Engineer: The target is a DUF7041 domain-containing protein from Arthropoda: MKEPSDSSDGKAVSHFEVSRIAVKVPPFWRENPAIWFLQLESQFITNGIVQDSTKYHTVVASVETEILSQVSDIITSPPNNDMYKTLKKRLINIFSDSEERRLKKLLQDA

The starting nanobody, numbered sequentially along its chain, is: EVQLVESGGGVVQPGGSLRLSCVASRIIISGLIVAWYRQTPGNQRDWLATIYKNGKTYYADSVKGRFTVSRDNAKNTVYLQMNSLRPEDTALYYCRDQYRGYWGQGTLVTVSS

Modelled complex:
């Protein structure tokens, strides 16, 4: 199976330069995190990403530090299994609930 | 402000080895969760390996057995030892502080015959 390496076969790498890195996963969508995860999961499929820990570390790299601070318990000590599923569920709950919680807090002061 | 700086990239032949360094400044590396990523042209950044504060390590399936992440607290450095390199490992390699989310400029690894 030596044939599949044709694309880099013998070329000295003057490569067209690894360009400045500007490629980003789309910014986390606070208002609709569930759809953001659907978009991200479509990218996982397109890129052949299936490993739970790979999906987890991709999310961790893609979200802002403010968001990471709200899940710091997971980030600092992830579960042994289902790291991605756990983080996904927590982020969806936090940001889907934030509007509802804001409204509930306003009512609690009544 | 935490700063992580990658180094050690270069040109290497298939089957060769490189060791990348990720040096921390203004913070002690053992207090960080450090992850390695790489990016090839036209693709997203791929996670490779992470070392946690307690020394626990995780590896992407694509690099298990070939890449090893380690930490040297005396030098305030995390390393990525890359063995059995292949042309598809050609990429810009980054280390990242997982919690604070900082990225460096990256260090280029080119694997070509």
């Amino acid at each position: 199976m030596k044939e599949p390496s044709d694309s880099s076969d013998g070329k000295a790498v003057s490569h067209f330069e690894v360009s400045r890195i500007a490629v980003k996963v789309p910014p986390f969508w606070r208002e609709n995190p569930a759809i953001w995860f659907l978009q991200l999961e479509s990218q996982f499929i397109t890129n052949g990403i299936v490993q739970d820990s790979t999906k987890y570390h991709t999310v961790v790299a893609s979200v802002e530090t403010e968001i990471l601070s709200q899940v710091s318990d997971i980030i600092t000590s992830p579960p042994n299994n289902d790291m991605y599923k756990t983080l996904k569920k927590r982020l969806i709950n936090i940001f889907s609930d934030s509007e509802e919680r804001r409204l509930k807090k306003l009512l609690q002061d009544a | 402000e935490v700063q992580l700086v990658e180094s050690g990239g270069g040109v290497v032949q298939p089957g060769g080895s490189l060791r990348l360094s990720c040096v921390a400044s203004r913070i002690i590396i053992s207090g960080l969760i450090v992850a390695w990523y790489r990016q090839t042209p036209g693709n997203q950044r791929d996670w490779l390996a992470t070392i946690y504060k307690n020394g626990k390590t995780y590896y992407a399936d694509s690099v298990k057995g070939r890449f090893t992440v380690s930490r040297d607290n005396a030098k305030n450095t995390v390393y990525l030892q890359m063995n059995s390199l292949r042309p598809e490992d050609t990429a810009l390699y980054y280390c990242r502080d997982q919690y604070r989310g900082y990225w460096g400029q990256g260090t280029l690894v080119t694997v070509s015959s």

Analyst: Every structure and binding effect here is computed rather than measured.

Engineer: Does Y52T/K56A bring about stronger binding than the starting design has?

Analyst: No, predicted binding weakens sharply. In the binder's CDR2, Tyr52 hydrogen-bonds to target His57 and rests against Pro78, while Lys56 hydrogen-bonds to target Asn80. The candidate has no reliable placement on the target. Threonine and alanine are probably too short to reach those partners, though their effects can't be separated.

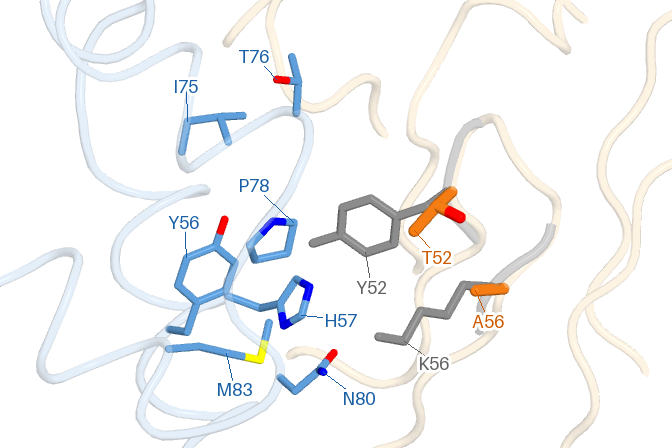
Y52T/K56A laid onto the earlier pose near target His57, Pro78 and Asn80, with old side chains gray, new ones orange and target residues blue. Here and below, any dashes link polar atoms that lie close in one sampled model; some don't hold up in repeat predictions, and the text doesn't count them.

Engineer: Back on the starting design, does T50N/G101R strengthen or weaken the complex?

Analyst: It weakens the modelled complex greatly. Binder Thr50, in CDR2, touches and hydrogen-bonds to target His57, while Gly101, in CDR3, only grazes target Thr65. No dependable pose remains. Asparagine may not reproduce threonine's fit against the histidine, or arginine may intrude where there was no side chain.

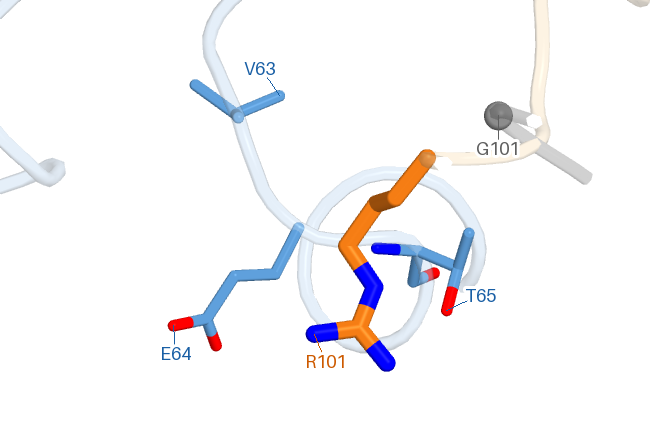
G101R laid onto the earlier pose, beside target Val63, Glu64 and Thr65.

Engineer: Gain, loss or no change from Y58F/Q98F?

Analyst: A predicted loss. Binder Phe58 keeps tyrosine's contacts with target His57 and Met83. In CDR3, Gln98 lies against target Val60 and Ile75 and hydrogen-bonds to the Ile75 backbone. Phe98 also reaches target Tyr56 and His57, but its ring cannot make that bond. The pose shifts and binder Ile33 leaves target Thr76, so the extra bulk may cost fit elsewhere.

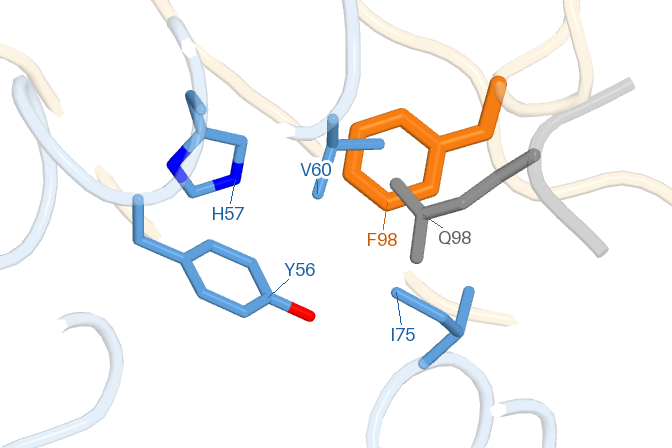
Q98F among target Tyr56, His57, Val60 and Ile75.

Engineer: Is binding lower or higher after Y52F/R96N/G101F?

Analyst: Much lower in the prediction, with no trustworthy pose. Phenylalanine lacks the hydroxyl that Tyr52 can offer target His57. Binder Arg96, in CDR3, hydrogen-bonds to the backbone of target Val60 and leans on Ala61, a reach asparagine probably lacks. A ring replacing Gly101 could also crowd target Thr65.

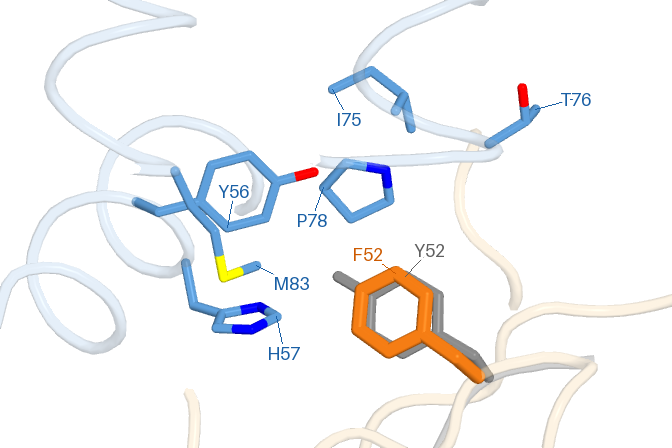
Y52F near target Tyr56, His57 and Pro78.

Engineer: Does I33A/Y99L give stronger binding than the start?

Analyst: Yes, stronger binding is predicted, and this candidate becomes the working design. In CDR3, Tyr99 sits against target Ser69 and Ser72, whereas Leu99 meets Leu68, Ser72 and Ile75. In CDR1, Ile33 contacts target Thr76, whereas Ala33 just brushes Ile75. Leucine plausibly suits the hydrophobic side chains there, although shrinking binder position 33 may contribute too.

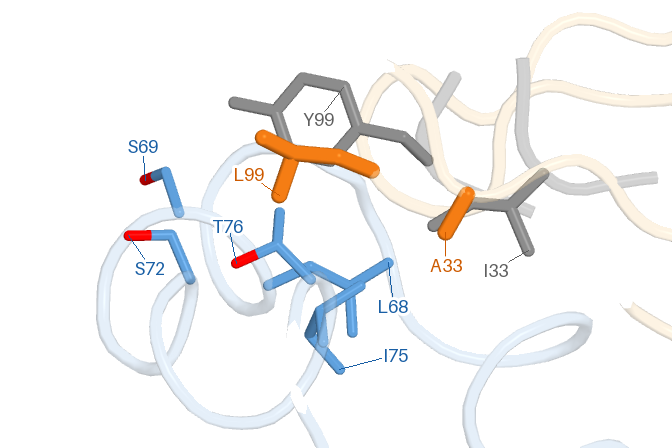
I33A/Y99L with target Leu68, Ser69, Ser72, Ile75 and Thr76.

Engineer: Does adding Y52K/R100K strengthen or weaken that complex?

Analyst: It weakens it severely in the model, leaving the placement uncertain. Binder Arg100, in CDR3, only skims target Thr65, and lysine preserves its charge. Replacing Tyr52 looks more disruptive, since a flexible, charged chain offers no flat ring for target Pro78, but neither swap is tested alone.

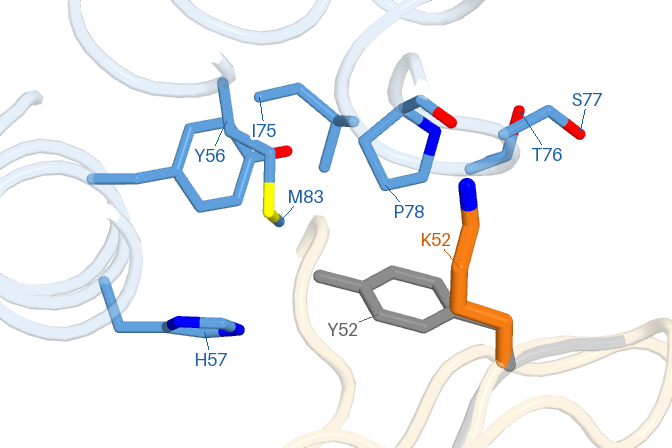
Y52K laid onto the earlier pose, near target His57 and Pro78.

Engineer: Is Y52H/Y58Q a gain, a loss or no change?

Analyst: A large computed loss, with no convincing pose. In the working design these CDR2 tyrosines cover target His57, Pro78 and Met83. Histidine is aromatic but shorter than Tyr52, so it may miss the hydrogen bond. Glutamine gives the methionine less nonpolar surface than Tyr58 does.

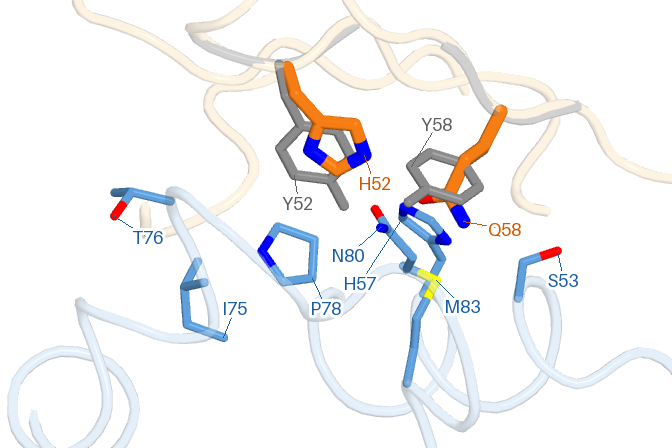
Y52H/Y58Q laid onto the earlier pose, near target His57, Pro78 and Met83.

Engineer: Does Y52W/L99P leave binding lower or higher?

Analyst: Lower, as modelled. Binder Trp52 keeps target Pro78 and adds Tyr56, but loses tyrosine's hydrogen bond to His57. Pro99 touches target Ile75 and Thr76, giving up Leu68 and Ser72. New hydrogen bonds from binder Trp47 to target His57, and from binder Tyr58 to the target's Asn80 backbone, apparently don't compensate.

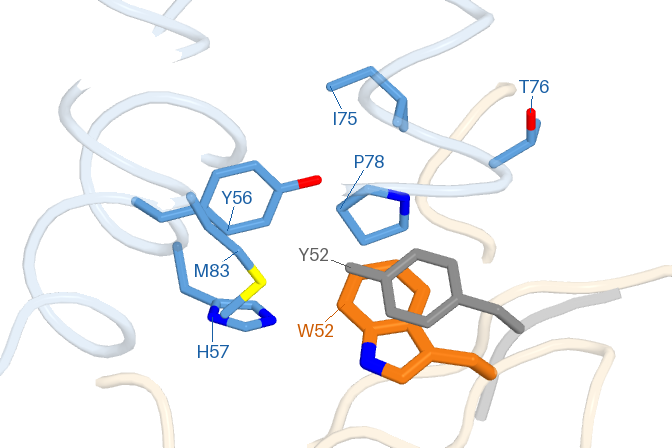
Y52W beside target Tyr56, His57 and Pro78.

Engineer: Does R96G/L99Q bind more strongly than the working design?

Analyst: No, predicted binding weakens. Gly96 loses arginine's hold on target Val60 and Ala61. Polar Gln99 merely brushes target Thr65, Ile75 and Thr76, probably a poor substitute for leucine's hydrophobic packing. Binder Thr50 also lets go of target His57, although framework Gln44 picks up target Lys24.

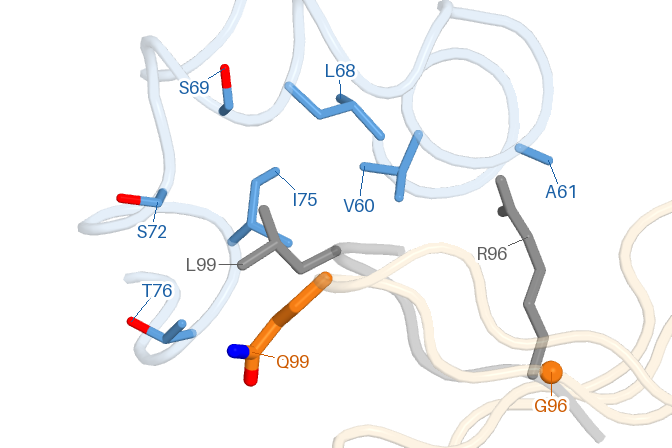
R96G/L99Q with target Val60, Ala61, Leu68 and Ile75.

Engineer: Does L99W/G101R strengthen or weaken the complex?

Analyst: It weakens the predicted complex greatly. Binder Trp99 keeps leucine's partners, adds target Ser69 and hydrogen-bonds through its own backbone to target Thr65. Arg101 rests on that threonine, which glycine only grazed, and bonds to the backbone of target Val60 and Val63. Binder Asp61 loses a backbone hydrogen bond to target Gln51, but the contacts don't explain so large a drop.

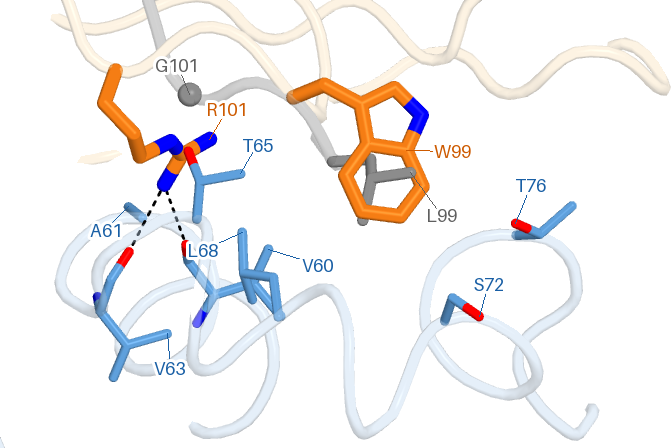
L99W/G101R with target Val60, Val63, Thr65, Leu68 and Ser72.

Engineer: Gain, loss or no change from Y58G/R96V/R100Y?

Analyst: A heavy predicted loss, and the candidate can't be placed reliably. Glycine removes the binder ring lying on target Met83, and valine's side chain cannot replace Arg96's hydrogen bond to target Val60. Either could matter, as could putting tyrosine where Arg100 skims target Thr65.

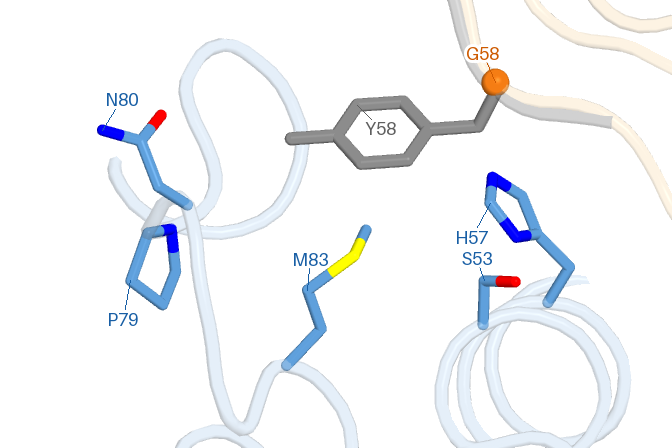
Y58G laid onto the earlier pose, near target His57, Asn80 and Met83.

Engineer: Is binding lower or higher after Y52N/Q98F?

Analyst: Far lower by prediction, with no credible pose. In the working design, binder Tyr52 and Gln98 both hydrogen-bond to target His57, while touching Pro78 and Val60 respectively. Asparagine is much shorter than tyrosine and phenylalanine has no polar group, so the histidine may lose both partners.

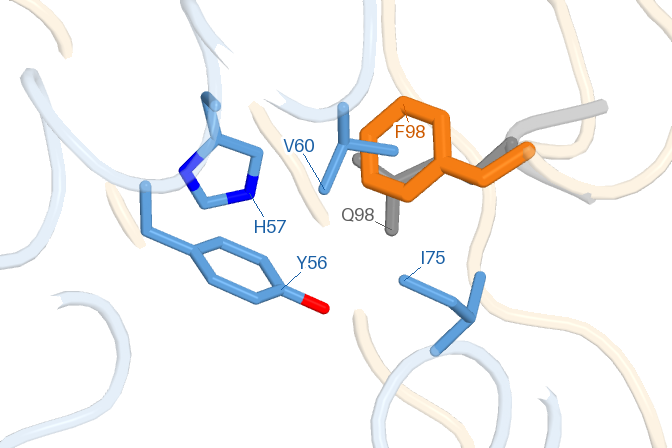
Q98F beside target Tyr56, His57, Val60 and Ile75.

Engineer: Does Q98M/L99Y bring about stronger binding?

Analyst: No, computed binding weakens. Binder Met98 lies against target His57 and Val60 without glutamine's hydrogen bond. The restored Tyr99 meets target Ile75 and Thr76 but misses Leu68 and Ser72. The lost bond, the ring's different fit, or both could be responsible.

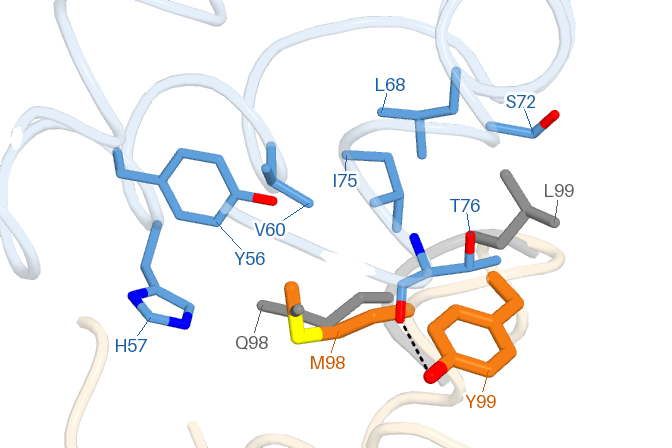
Q98M/L99Y with target His57, Val60, Ile75 and Thr76.

Engineer: Is the complex strengthened or weakened by Y52N/R96G/L99N?

Analyst: Greatly weakened in the model, with no dependable placement. These swaps remove the binder's ring at target His57 and Pro78, its arginine at Val60 and Ala61, and its leucine at Leu68, Ser72 and Ile75. Glycine and small polar amides probably can't maintain those contacts.

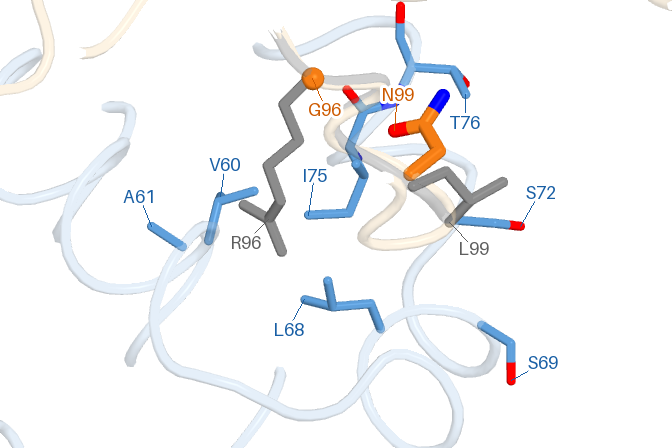
R96G/L99N laid onto the earlier pose, near target Val60, Ala61, Leu68 and Ile75.

Engineer: Gain, loss or no change from I28S/V34I/K53R?

Analyst: A predicted gain, so these swaps join I33A/Y99L in the working design. Binder positions 28 and 34, in CDR1, have no lasting target contact before or after. In CDR2, Lys53 grazes target Thr76, while Arg53 holds nothing consistently. Elsewhere, binder Gln44 gains target Lys24 and Val25, and Leu99 trades target Leu68 for Thr76. The effect may be indirect, perhaps through how the loops settle.

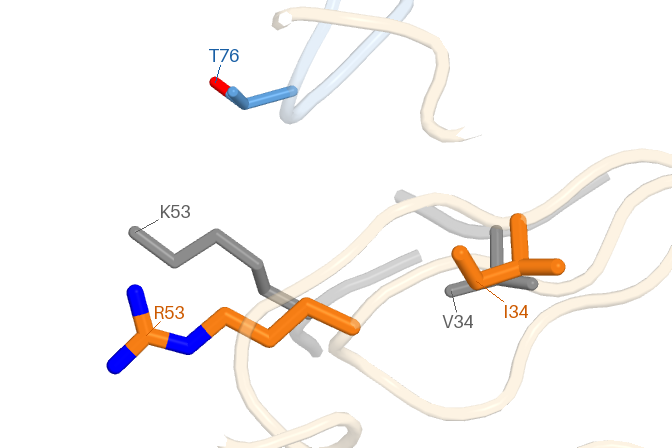
V34I/K53R shown with target Thr76.

Engineer: Is binding lower or higher once I29V/A33V is added?

Analyst: Higher in the prediction, and both swaps are carried forward. At binder position 29, in CDR1, neither residue engages the target steadily. Val33 lightly touches target Ile75 and Thr76, where alanine brushed only Ile75. Valine may fill that edge better, but such faint contacts don't establish the cause.

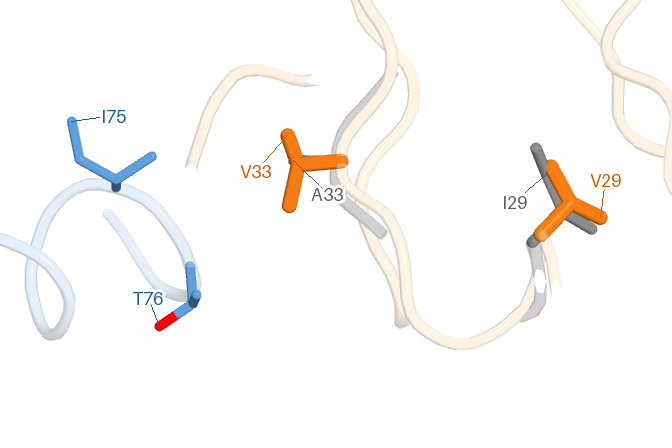
I29V/A33V shown with target Ile75 and Thr76.

Engineer: Does T50S/R96Q bind more strongly than this working design?

Analyst: No, predicted binding falls steeply. Binder Ser50 keeps the hydrogen bond to target His57 but loses the packing, plausibly because it lacks threonine's methyl group. Gln96 doesn't maintain arginine's contacts with target Val60 and Ala61. The pose moves, and binder Gln44 separates from target Lys24 and Val25.

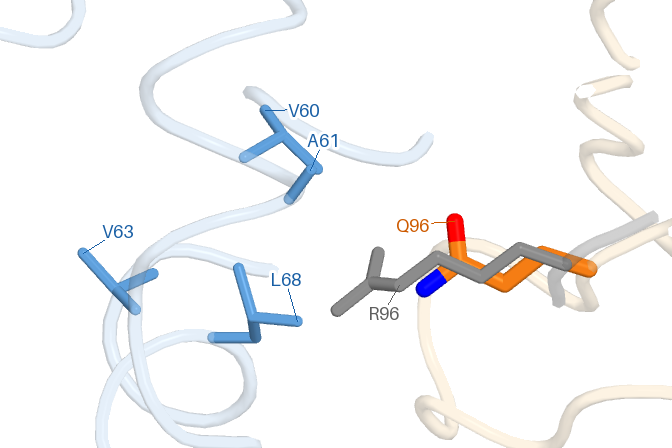
R96Q near target Val60, Ala61, Val63 and Leu68.

Engineer: Does V33I/T50L strengthen or weaken the complex?

Analyst: It weakens the modelled complex drastically, and no reliable pose emerges. Leucine is bulkier than Thr50 and has no hydroxyl for target His57. Isoleucine enlarges binder position 33 beside target Ile75 and Thr76, but the starting design accommodates it, so Leu50 is the likelier cause.

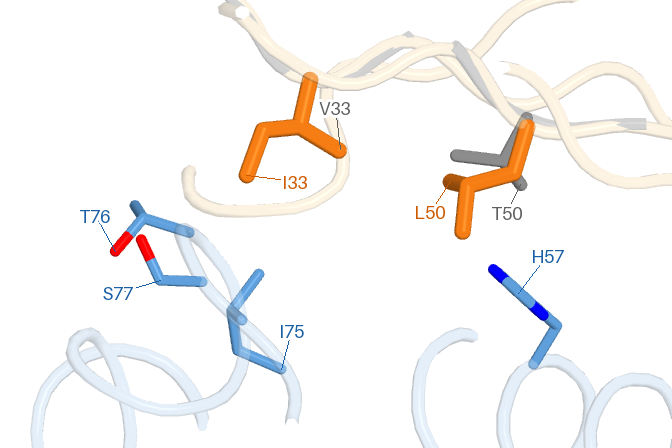
V33I/T50L laid onto the earlier pose, near target His57, Ile75 and Thr76.

Engineer: Which design comes out best overall?

Analyst: The one carrying I28S/I29V/I33V/V34I/K53R/Y99L relative to the start. It is predicted to bind far better, with a confidently modelled interface: EVQLVESGGGVVQPGGSLRLSCVASRISVSGLVIAWYRQTPGNQRDWLATIYRNGKTYYADSVKGRFTVSRDNAKNTVYLQMNSLRPEDTALYYCRDQLRGYWGQGTLVTVSS

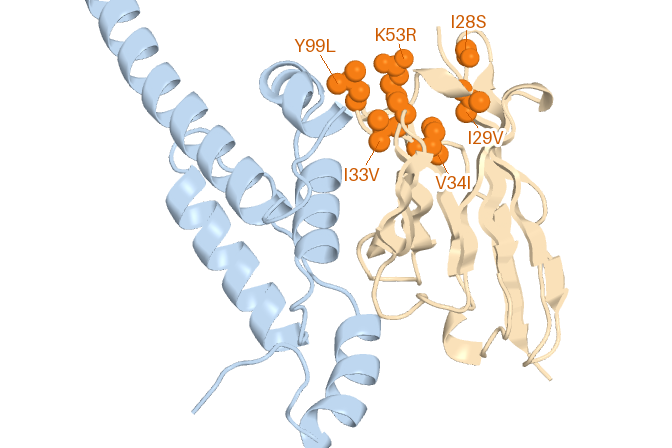
The final complex, with the target pale blue, the binder pale orange and side chains that differ from the start as orange spheres.

Engineer: So what does this target want from a binder?

Analyst: The predictions favor side chains that combine packing with hydrogen bonding around target His57. That means a small, branched hydroxyl residue at binder Thr50 and a hydroxyl-bearing ring at Tyr52, which also covers target Pro78. They favor keeping binder Tyr58 against target Met83, the long Arg96 reaching the target's Val60 backbone, and polar Gln98 beside it. Toward target Ser72, Ile75 and Thr76, they favor moderate aliphatic groups, with Leu99 making the contact and Val33 at the edge.

Binder Lys56 bonds to target Asn80, and the framework contributes too, though its contacts are never swapped. Binder Tyr37 and Trp103 meet target Ala61, Gln44 meets target Lys24 and Val25, Trp47 lies along the helix bearing target His57, and Asp61 bonds to target Gln51.

The predictions argue against replacing binder Thr50, Tyr52, Tyr58 or Arg96, making position 98 nonpolar, putting aromatics, amides or proline at 99, or adding bulk at Gly101. Every candidate combines swaps, so these preferences are inferences. Extra contacts alone don't ensure better predicted binding, while modest swaps beside a preserved interface can improve it.